Designing a minibinder against molybdopterin synthase

The site on the molybdopterin synthase catalytic subunit from Bacteroidota posed a mixed chemical problem. Tryptophan, tyrosine and methionine side chains lay among an acidic group and polar backbone atoms, spread over strands, loops and helices. A binder had to cover the greasy parts without stranding the polar ones. Structures and outcomes here were all computed, with binding judged from predicted interfaces rather than measured.

Target sequence: MIDIQILESTLNTQEAIQAVSGVQCGALITFTGTVRDNTTGRKVLRLEYECYQAMALGQMKALAENALGQYNIQHISIHHRMGILIPGDIAVIIAVGSAHRADAFAACQYLIDTLKQTVPIWKKEVFTDGEVWVSAHS

Starting binder, 92 residues: MSEEEKAKQHELAVKYLKKLIEELEELYKKYGYDIPNNPEAREEVRDLVAKVYEKLELPKDPEALARIMNVAFVSKEEGAIEKMKKILEELK

Here is the predicted structure of the unmutated complex.
Amino acid sequence: MIDIQILESTLNTQEAIQAVSGVQCGALITFTGTVRDNTTGRKVLRLEYECYQAMALGQMKALAENALGQYNIQHISIHHRMGILIPGDIAVIIAVGSAHRADAFAACQYLIDTLKQTVPIWKKEVFTDGEVWVSAHS
Amino acid sequence: MSEEEKAKQHELAVKYLKKLIEELEELYKKYGYDIPNNPEAREEVRDLVAKVYEKLELPKDPEALARIMNVAFVSKEEGAIEKMKKILEELK
Repeated sequence: MIDIQILESTLNTQEAIQAVSGVQCGALITFTGTVRDNTTGRKVLRLEYECYQAMALGQMKALAENALGQYNIQHISIHHRMGILIPGDIAVIIAVGSAHRADAFAACQYLIDTLKQTVPIWKKEVFTDGEVWVSAHS
Repeated sequence: MSEEEKAKQHELAVKYLKKLIEELEELYKKYGYDIPNNPEAREEVRDLVAKVYEKLELPKDPEALARIMNVAFVSKEEGAIEKMKKILEELK
């Protein structure tokens, strides 16, 4: 089962965990990406996330399908937030359900690492003294 | 999918990405190198990318397209096109 969501509202970690839960799963692994209050020593006031939504959803689905084929896992959930986020806000949740924990750890790492390389999501980092556009997870 | 179909899809992806890079060169002439901070320029990039995306069959080739779009949306420097050409060469 694959659950992909791009939301402008606050992400819910329990919702992602429930999406990958099941009696077949002995392990649930989650990665939660949060907004830090600094980037390379500069204080971050906020992040402004944008995406090309159609391609972002398609790419997230494709990498989730690849993970299901490559790892012995049952369920994947990827929720990504768009719009304005402040330090402490959750930007992304990746959850994986599997029979055994090693498979879930490996798949979760594959998903977050590949997401940052292939999915068209960008963020504007807004500092006290300027702003810059960067890749969402580079 | 057969090996012959894979090779044909690869050729089409390279063709469409090359044309996209040429069209993006024209946008840099029109708007200059600060596309990331120009909402009109960002929208034109989205439109060009959307046309290419519609012609590529998912899920095989969107990674290179996404990387090229990322350069256009992040890079403010004259070297943006050379980065895009390098991405295309890696695909070949």

In the starting model, the binder's second helix faced target Glu50, Tyr52, Ala54 and Met55. Its third helix ran from target Gln59 past Thr118 and Pro120 to Trp122 and Val134, and a binder loop touched target Trp133. A script chose the changes, and each trial was compared with the best design so far, called the working design.

Trial 1. Tyrosine in place of Met69 and phenylalanine in place of Asn70, both in the binder's third helix, were computed to be unfavorable. Met69 had rested against target Tyr52 and Trp122, while Asn70 had hydrogen-bonded to target Trp122 and Ser135. The variant could not be placed reliably. Adjacent rings may have crowded the interface, and phenylalanine could not replace the amide's bonds.

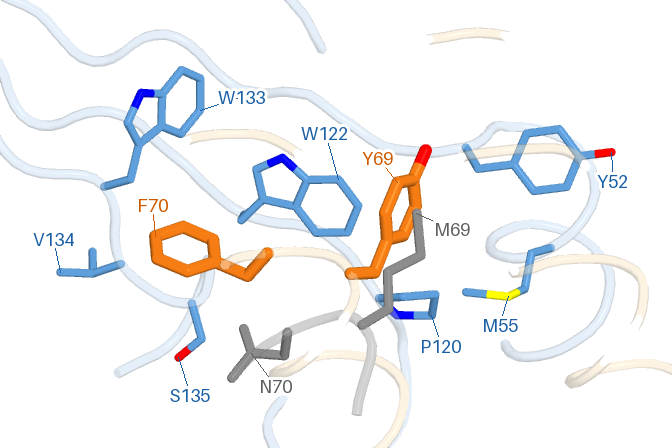
Tyrosine in place of Met69 and phenylalanine in place of Asn70 near target Tyr52, Trp122 and Ser135, with old side chains gray, new ones orange and target residues blue. In every panel, a dashed line is a polar contact in that particular model; the text counts only contacts that most of the models share.

Trial 2. Tryptophan in place of Tyr53, in the binder's second helix, was expected to hurt. The tyrosine had lain against target Ala54 and Met55, and the new complex had no dependable geometry. The larger indole perhaps did not fit against that target helix.

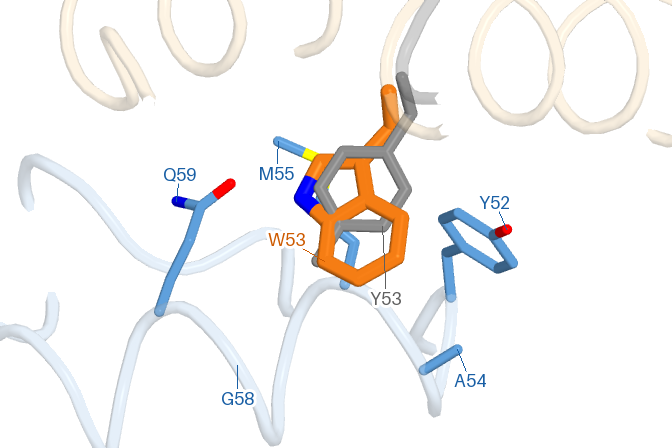
Tryptophan in place of Tyr53, near target Tyr52, Ala54 and Met55.

Trial 3. Asparagine in place of Phe73 in the binder's third helix, with alanine in place of Lys76 in the following loop, was predicted to be damaging. Phe73 had covered part of target Trp122, whereas Lys76 had no lasting partner. The binding mode became uncertain, plausibly because a short amide made a poor cover for an indole.

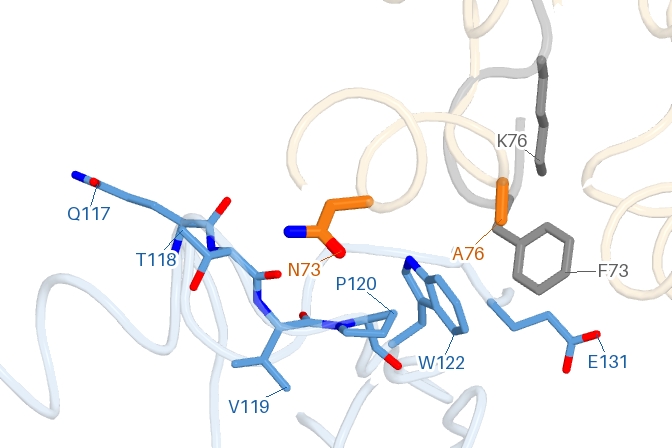
Asparagine in place of Phe73 and alanine in place of Lys76, laid onto the earlier design's pose near target Pro120, Trp122 and Glu131.

Trial 4. Valine in place of Pro36, in a binder loop, was computed to be strongly unfavorable. Proline had both nestled against target Trp133 and hydrogen-bonded to it through the main chain. No trustworthy arrangement emerged with valine, whose branched side chain may have favored a different loop shape.

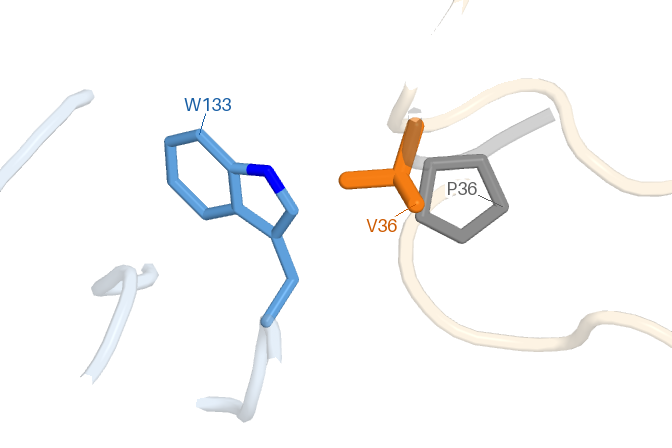
Valine in place of Pro36, beside target Trp133.

Trial 5. With glutamate in place of Arg42 in the binder's second helix, the prediction was severe damage. Arginine had formed a salt bridge with target Glu50 and leaned on target Trp133. The variant found no convincing placement, as might follow from setting one carboxylate opposite another.

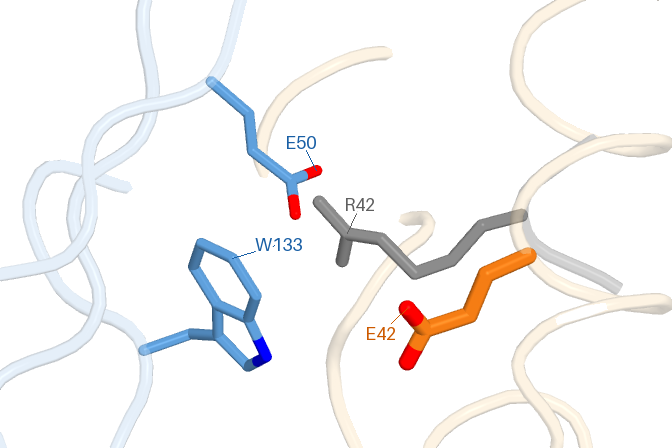
Glutamate in place of Arg42, near target Glu50 and Trp133.

Trial 6. Leucine in place of the binder's Ala50 and glutamine in place of its Asn70 were expected to hurt badly. The alanine, in the second helix, had only grazed target Tyr52, and the asparagine had bonded to target Trp122 and Ser135. Both replacements needed more room, but the model was too uncertain to show which mattered.

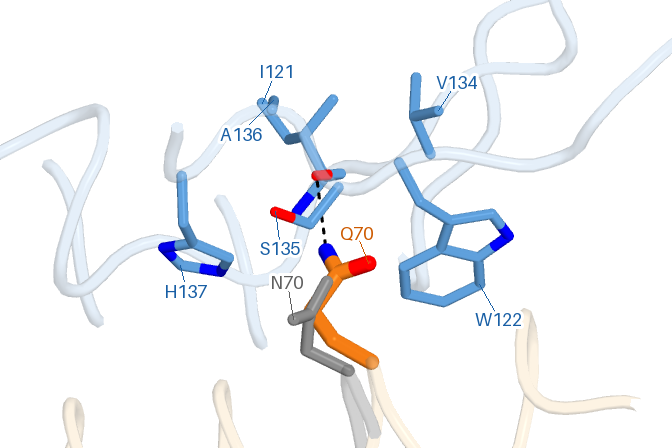
Glutamine in place of Asn70, near target Trp122, Val134 and Ser135.

Trial 7. Phenylalanine in place of the binder's Arg42 was predicted to be very damaging, and the complex was poorly defined. A ring could in principle have replaced arginine's contact with target Trp133, but offered nothing to target Glu50. Together with trial 5, this suggested that the positive charge mattered.

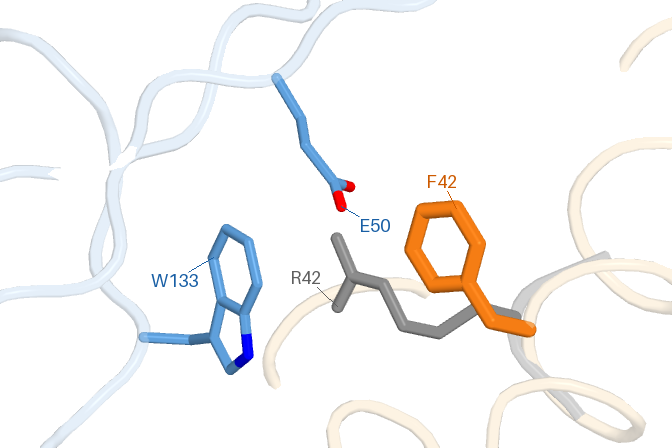
Phenylalanine in place of Arg42, laid onto the earlier design's pose near target Glu50 and Trp133.

Trial 8. Proline in place of the binder's Phe73 was computed to be unfavorable. The ring that had met target Trp122 was gone, and no reliable complex was modelled. Proline has little reach and lacks a backbone NH, so it may also have distorted the end of the third helix.

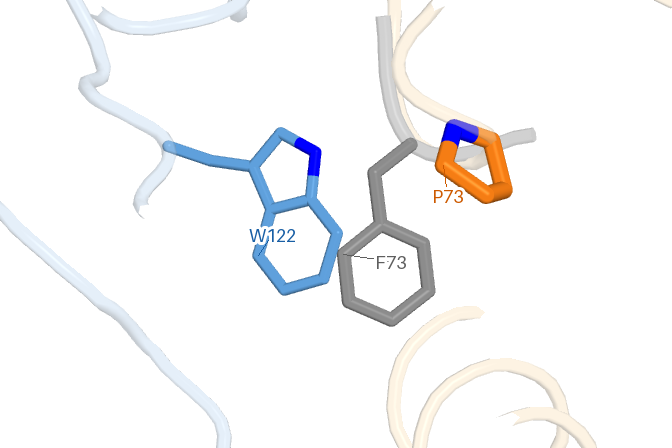
Proline in place of Phe73, beside target Trp122.

Trial 9. Lysine in place of Arg46 and asparagine in place of Val49, both on the binder's second helix, were expected to hurt greatly. Arg46 had paired with target Glu50, and Val49 had sat against target Tyr52. The docking became uncertain. Lysine kept the charge but lost the guanidinium's bonding geometry, while asparagine made a greasy contact polar, so either could have been responsible.

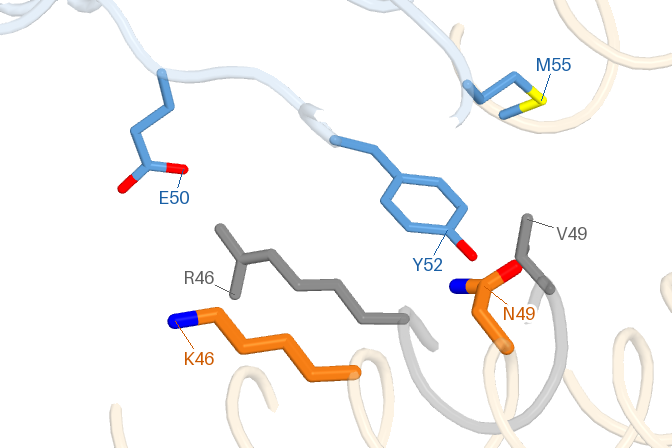
Lysine in place of Arg46 and asparagine in place of Val49, laid onto the earlier design's pose near target Glu50, Tyr52 and Met55.

Trial 10. Lysine in place of Ala66 and tyrosine in place of Phe73, along the binder's third helix, were predicted to be damaging. Ala66 had fitted against target Pro120, and Phe73 against target Trp122. A long charged chain where a methyl had sufficed seemed the likelier problem, though the unreliable model could not clear the added hydroxyl. The starting sequence remained the working design.

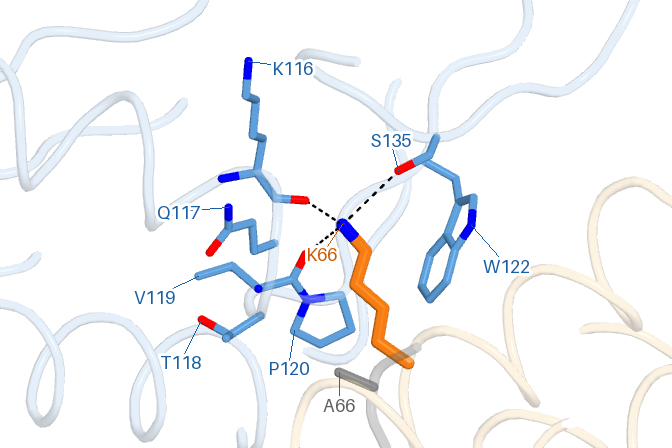
Lysine in place of Ala66, near target Thr118, Pro120 and Trp122.

Trial 11. Isoleucine in place of Pro62, early in the binder's third helix, was computed to be strongly favorable. Proline had touched only target Gln59, whereas isoleucine reached target Met55 as well. The added nonpolar contact offered a likely explanation, even though binder Asn70 lost its hydrogen bond to target Ser135. This variant became the working design.

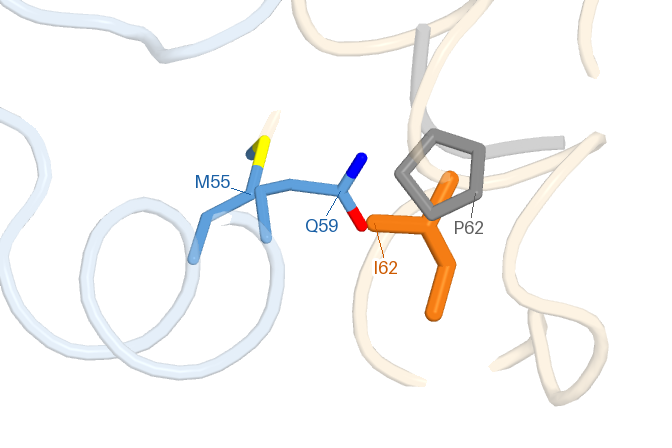
Isoleucine in place of Pro62, near target Met55 and Gln59.

Trial 12. Lysine in place of Arg67 and glutamine in place of Asn70, in the binder's third helix, were expected to hurt. Either basic residue merely brushed target Gln117. In the working design, Asn70 bonded to the backbone of target Val119 and lay against target Trp122, and glutamine traded these for a bond to target Ser135. The longer amide may have overshot the better partner.

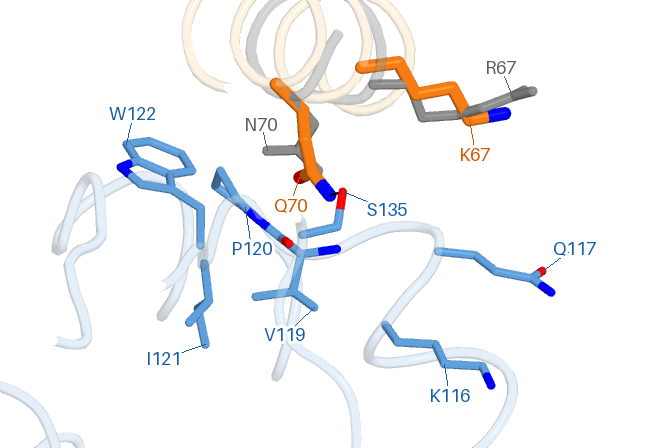
Lysine in place of Arg67 and glutamine in place of Asn70, near target Gln117, Val119, Trp122 and Ser135.

Trial 13. Lysine in place of Asn38, in a binder loop, and methionine in place of the binder's Phe73 were predicted to be advantageous. Neither residue at position 38 engaged the target consistently. Methionine kept the contact with target Trp122, and binder Val74 gained contacts with target Trp122 and Trp133. A flexible nonpolar chain may have let the helix settle closer, but neither change was tested alone. Both entered the working design.

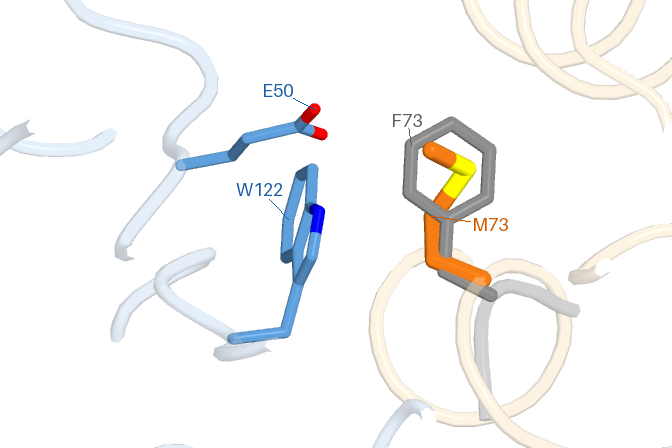
Methionine in place of Phe73, near target Glu50 and Trp122.

Trial 14. Leucine in place of the binder's Val49 was computed to be highly unfavorable. Valine's contact with target Tyr52 vanished, and leucine found no regular partner. Binder Asn70 gained a bond to target Trp122, but binder Arg46 lost one to the backbone of target Cys51, and binder Ile62 and Ala66 left target Met55 and Pro120, respectively. The longer side chain apparently disturbed the seating of both helices.

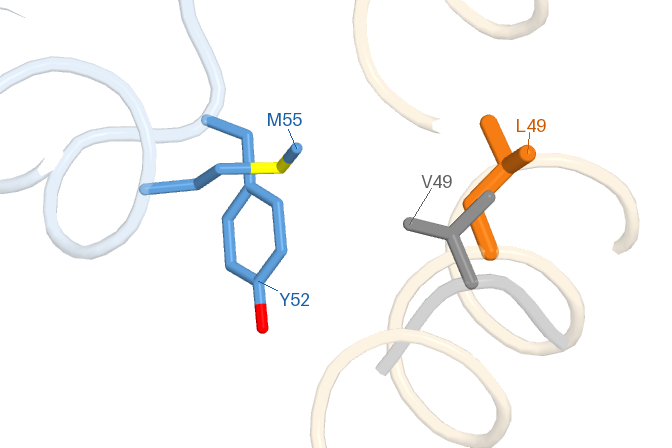
Leucine in place of Val49, near target Tyr52 and Met55.

Trial 15. Phenylalanine in place of Tyr53 and leucine in place of Glu63, in the binder's second and third helices, were expected to hurt. Each kept its partners: target Tyr52, Ala54 and Met55 for the ring, and target Thr118 for position 63. Elsewhere, binder Asn70 moved from target Val119 to Trp122, while binder Ile62 and Ala66 again lost target Met55 and Pro120. The local contacts did not explain that shift.

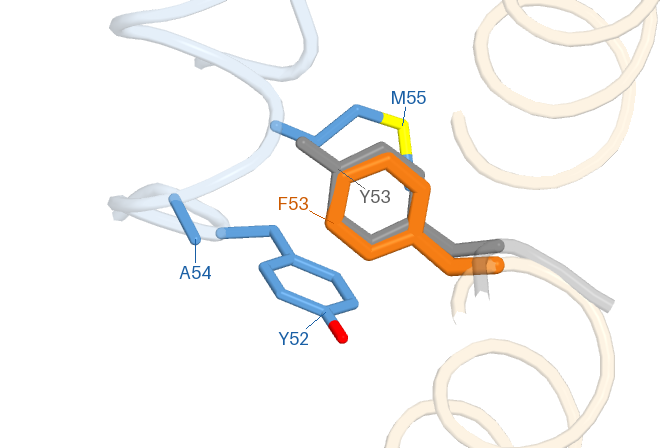
Phenylalanine in place of Tyr53, near target Tyr52, Ala54 and Met55.

Trial 16. Methionine in place of the binder's Pro36, with tyrosine in place of its Arg42, was predicted to be severely damaging. Methionine spread across target Glu50, Trp122 and Trp133 but lost the main-chain bond, and tyrosine hardly reached Glu50. Binder Arg46 let go of target Glu50 and Cys51, and binder Ile62 of target Met55. Gains, including a bond from binder Asn37 to target Trp133, apparently could not offset the lost charge pairing.

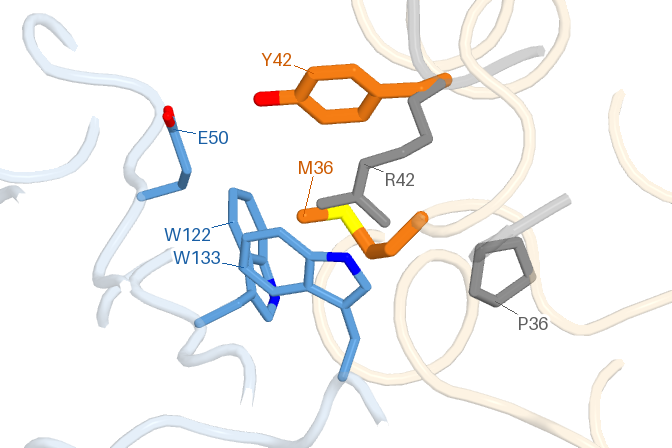
Methionine in place of Pro36 and tyrosine in place of Arg42, near target Glu50, Trp122 and Trp133.

Trial 17. Serine in place of the binder's Pro36 and glutamine in place of its Met73 were computed to be unfavorable. Serine preserved proline's interactions with target Trp133, and glutamine still met target Trp122. Yet binder Arg46 lost its salt bridge to target Glu50, and binder Ile62 lost target Met55 and Gln59, while binder Lys76 picked up target Val132. A looser loop or a more polar helix face might have shifted the binder.

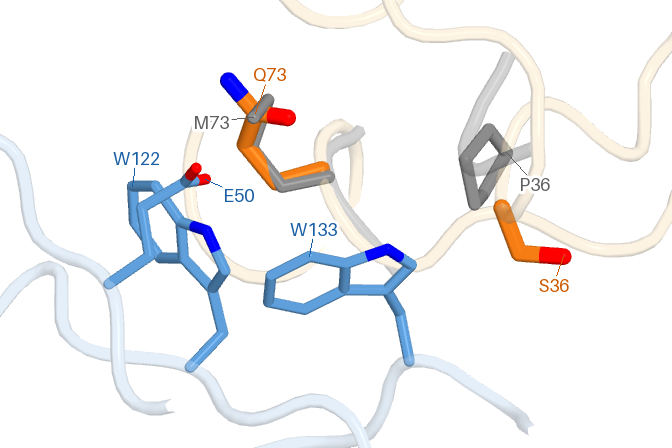
Serine in place of Pro36 and glutamine in place of Met73, near target Glu50, Trp122 and Trp133.

Trial 18. Glutamine in place of the binder's Arg42 and lysine in place of its Asn70 were expected to hurt. Lysine kept the bond to the backbone of target Val119, added one to that of target Lys116, and touched target Pro120. Glutamine, however, only skimmed target Glu50 and Trp133. The missing salt bridge was the likelier cause, consistent with every other replacement of Arg42.

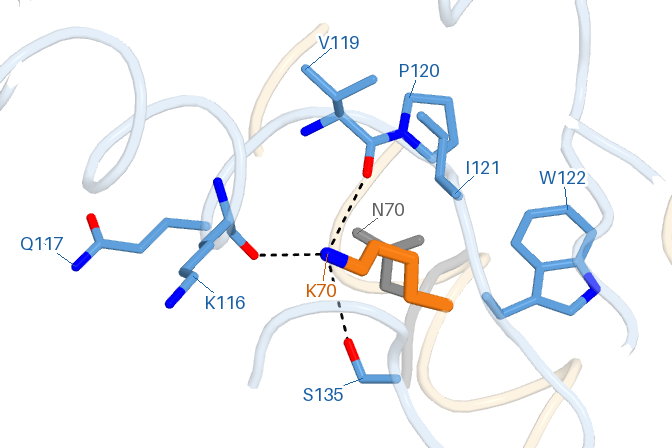
Lysine in place of Asn70, near target Lys116, Val119 and Pro120.

Trial 19. Serine in place of Lys76, in the binder loop after the third helix, was predicted to be tolerated, with essentially no effect. Neither side chain held a persistent contact with the target, which presumably explained the indifference. The working design kept its lysine.

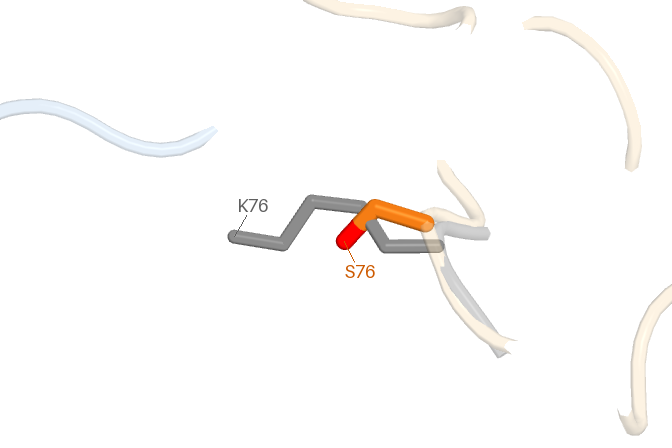
Serine in place of Lys76, with no target residue close enough to be drawn.

The best design overall came from trial 13 and carried isoleucine in place of Pro62, lysine in place of Asn38 and methionine in place of Phe73. Its interface was modelled with confidence, and its predicted binding was far better than that of the starting binder.

Final binder: MSEEEKAKQHELAVKYLKKLIEELEELYKKYGYDIPNKPEAREEVRDLVAKVYEKLELPKDIEALARIMNVAMVSKEEGAIEKMKKILEELK

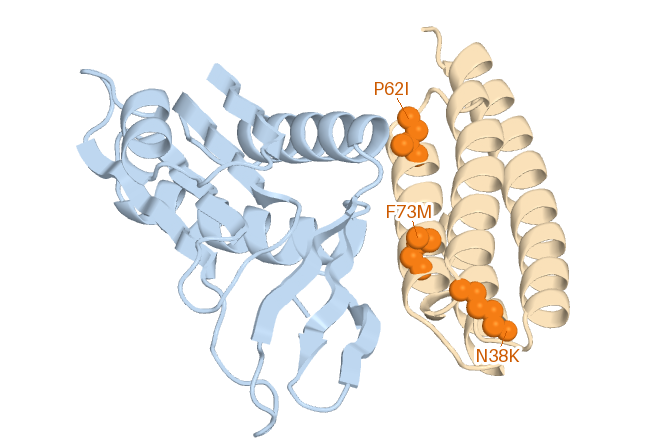
The final complex, with the target pale blue, the binder pale orange and the side chains that differ from the start as orange spheres.

For this target, the predictions favored positive charge opposite target Glu50, supplied by arginines at binder positions 42 and 46, and proline at binder position 36 against target Trp133. Around target Tyr52 and Met55 they favored closely fitted, largely nonpolar side chains: the binder's Val49, Ala50, Tyr53, Ile62, Leu65 and Met69. Isoleucine at position 62 gave the only gain traceable to a single change.

Further along the binder, the preferred arrangement had small Ala66 against target Pro120, Asn70 bonding to the target backbone at Val119, and nonpolar Met73 and Val74 over target Trp122, although the changes at 66 and 70, and the methionine at 73, were only tried in pairs. Binder position 76 appeared permissive. The predictions argued against removing or reversing the charge at binder position 42, enlarging 49 or 53, and putting valine at 36 or proline at 73. Added bulk was best reserved for spots where it reached new nonpolar surface without unseating the neighboring contacts.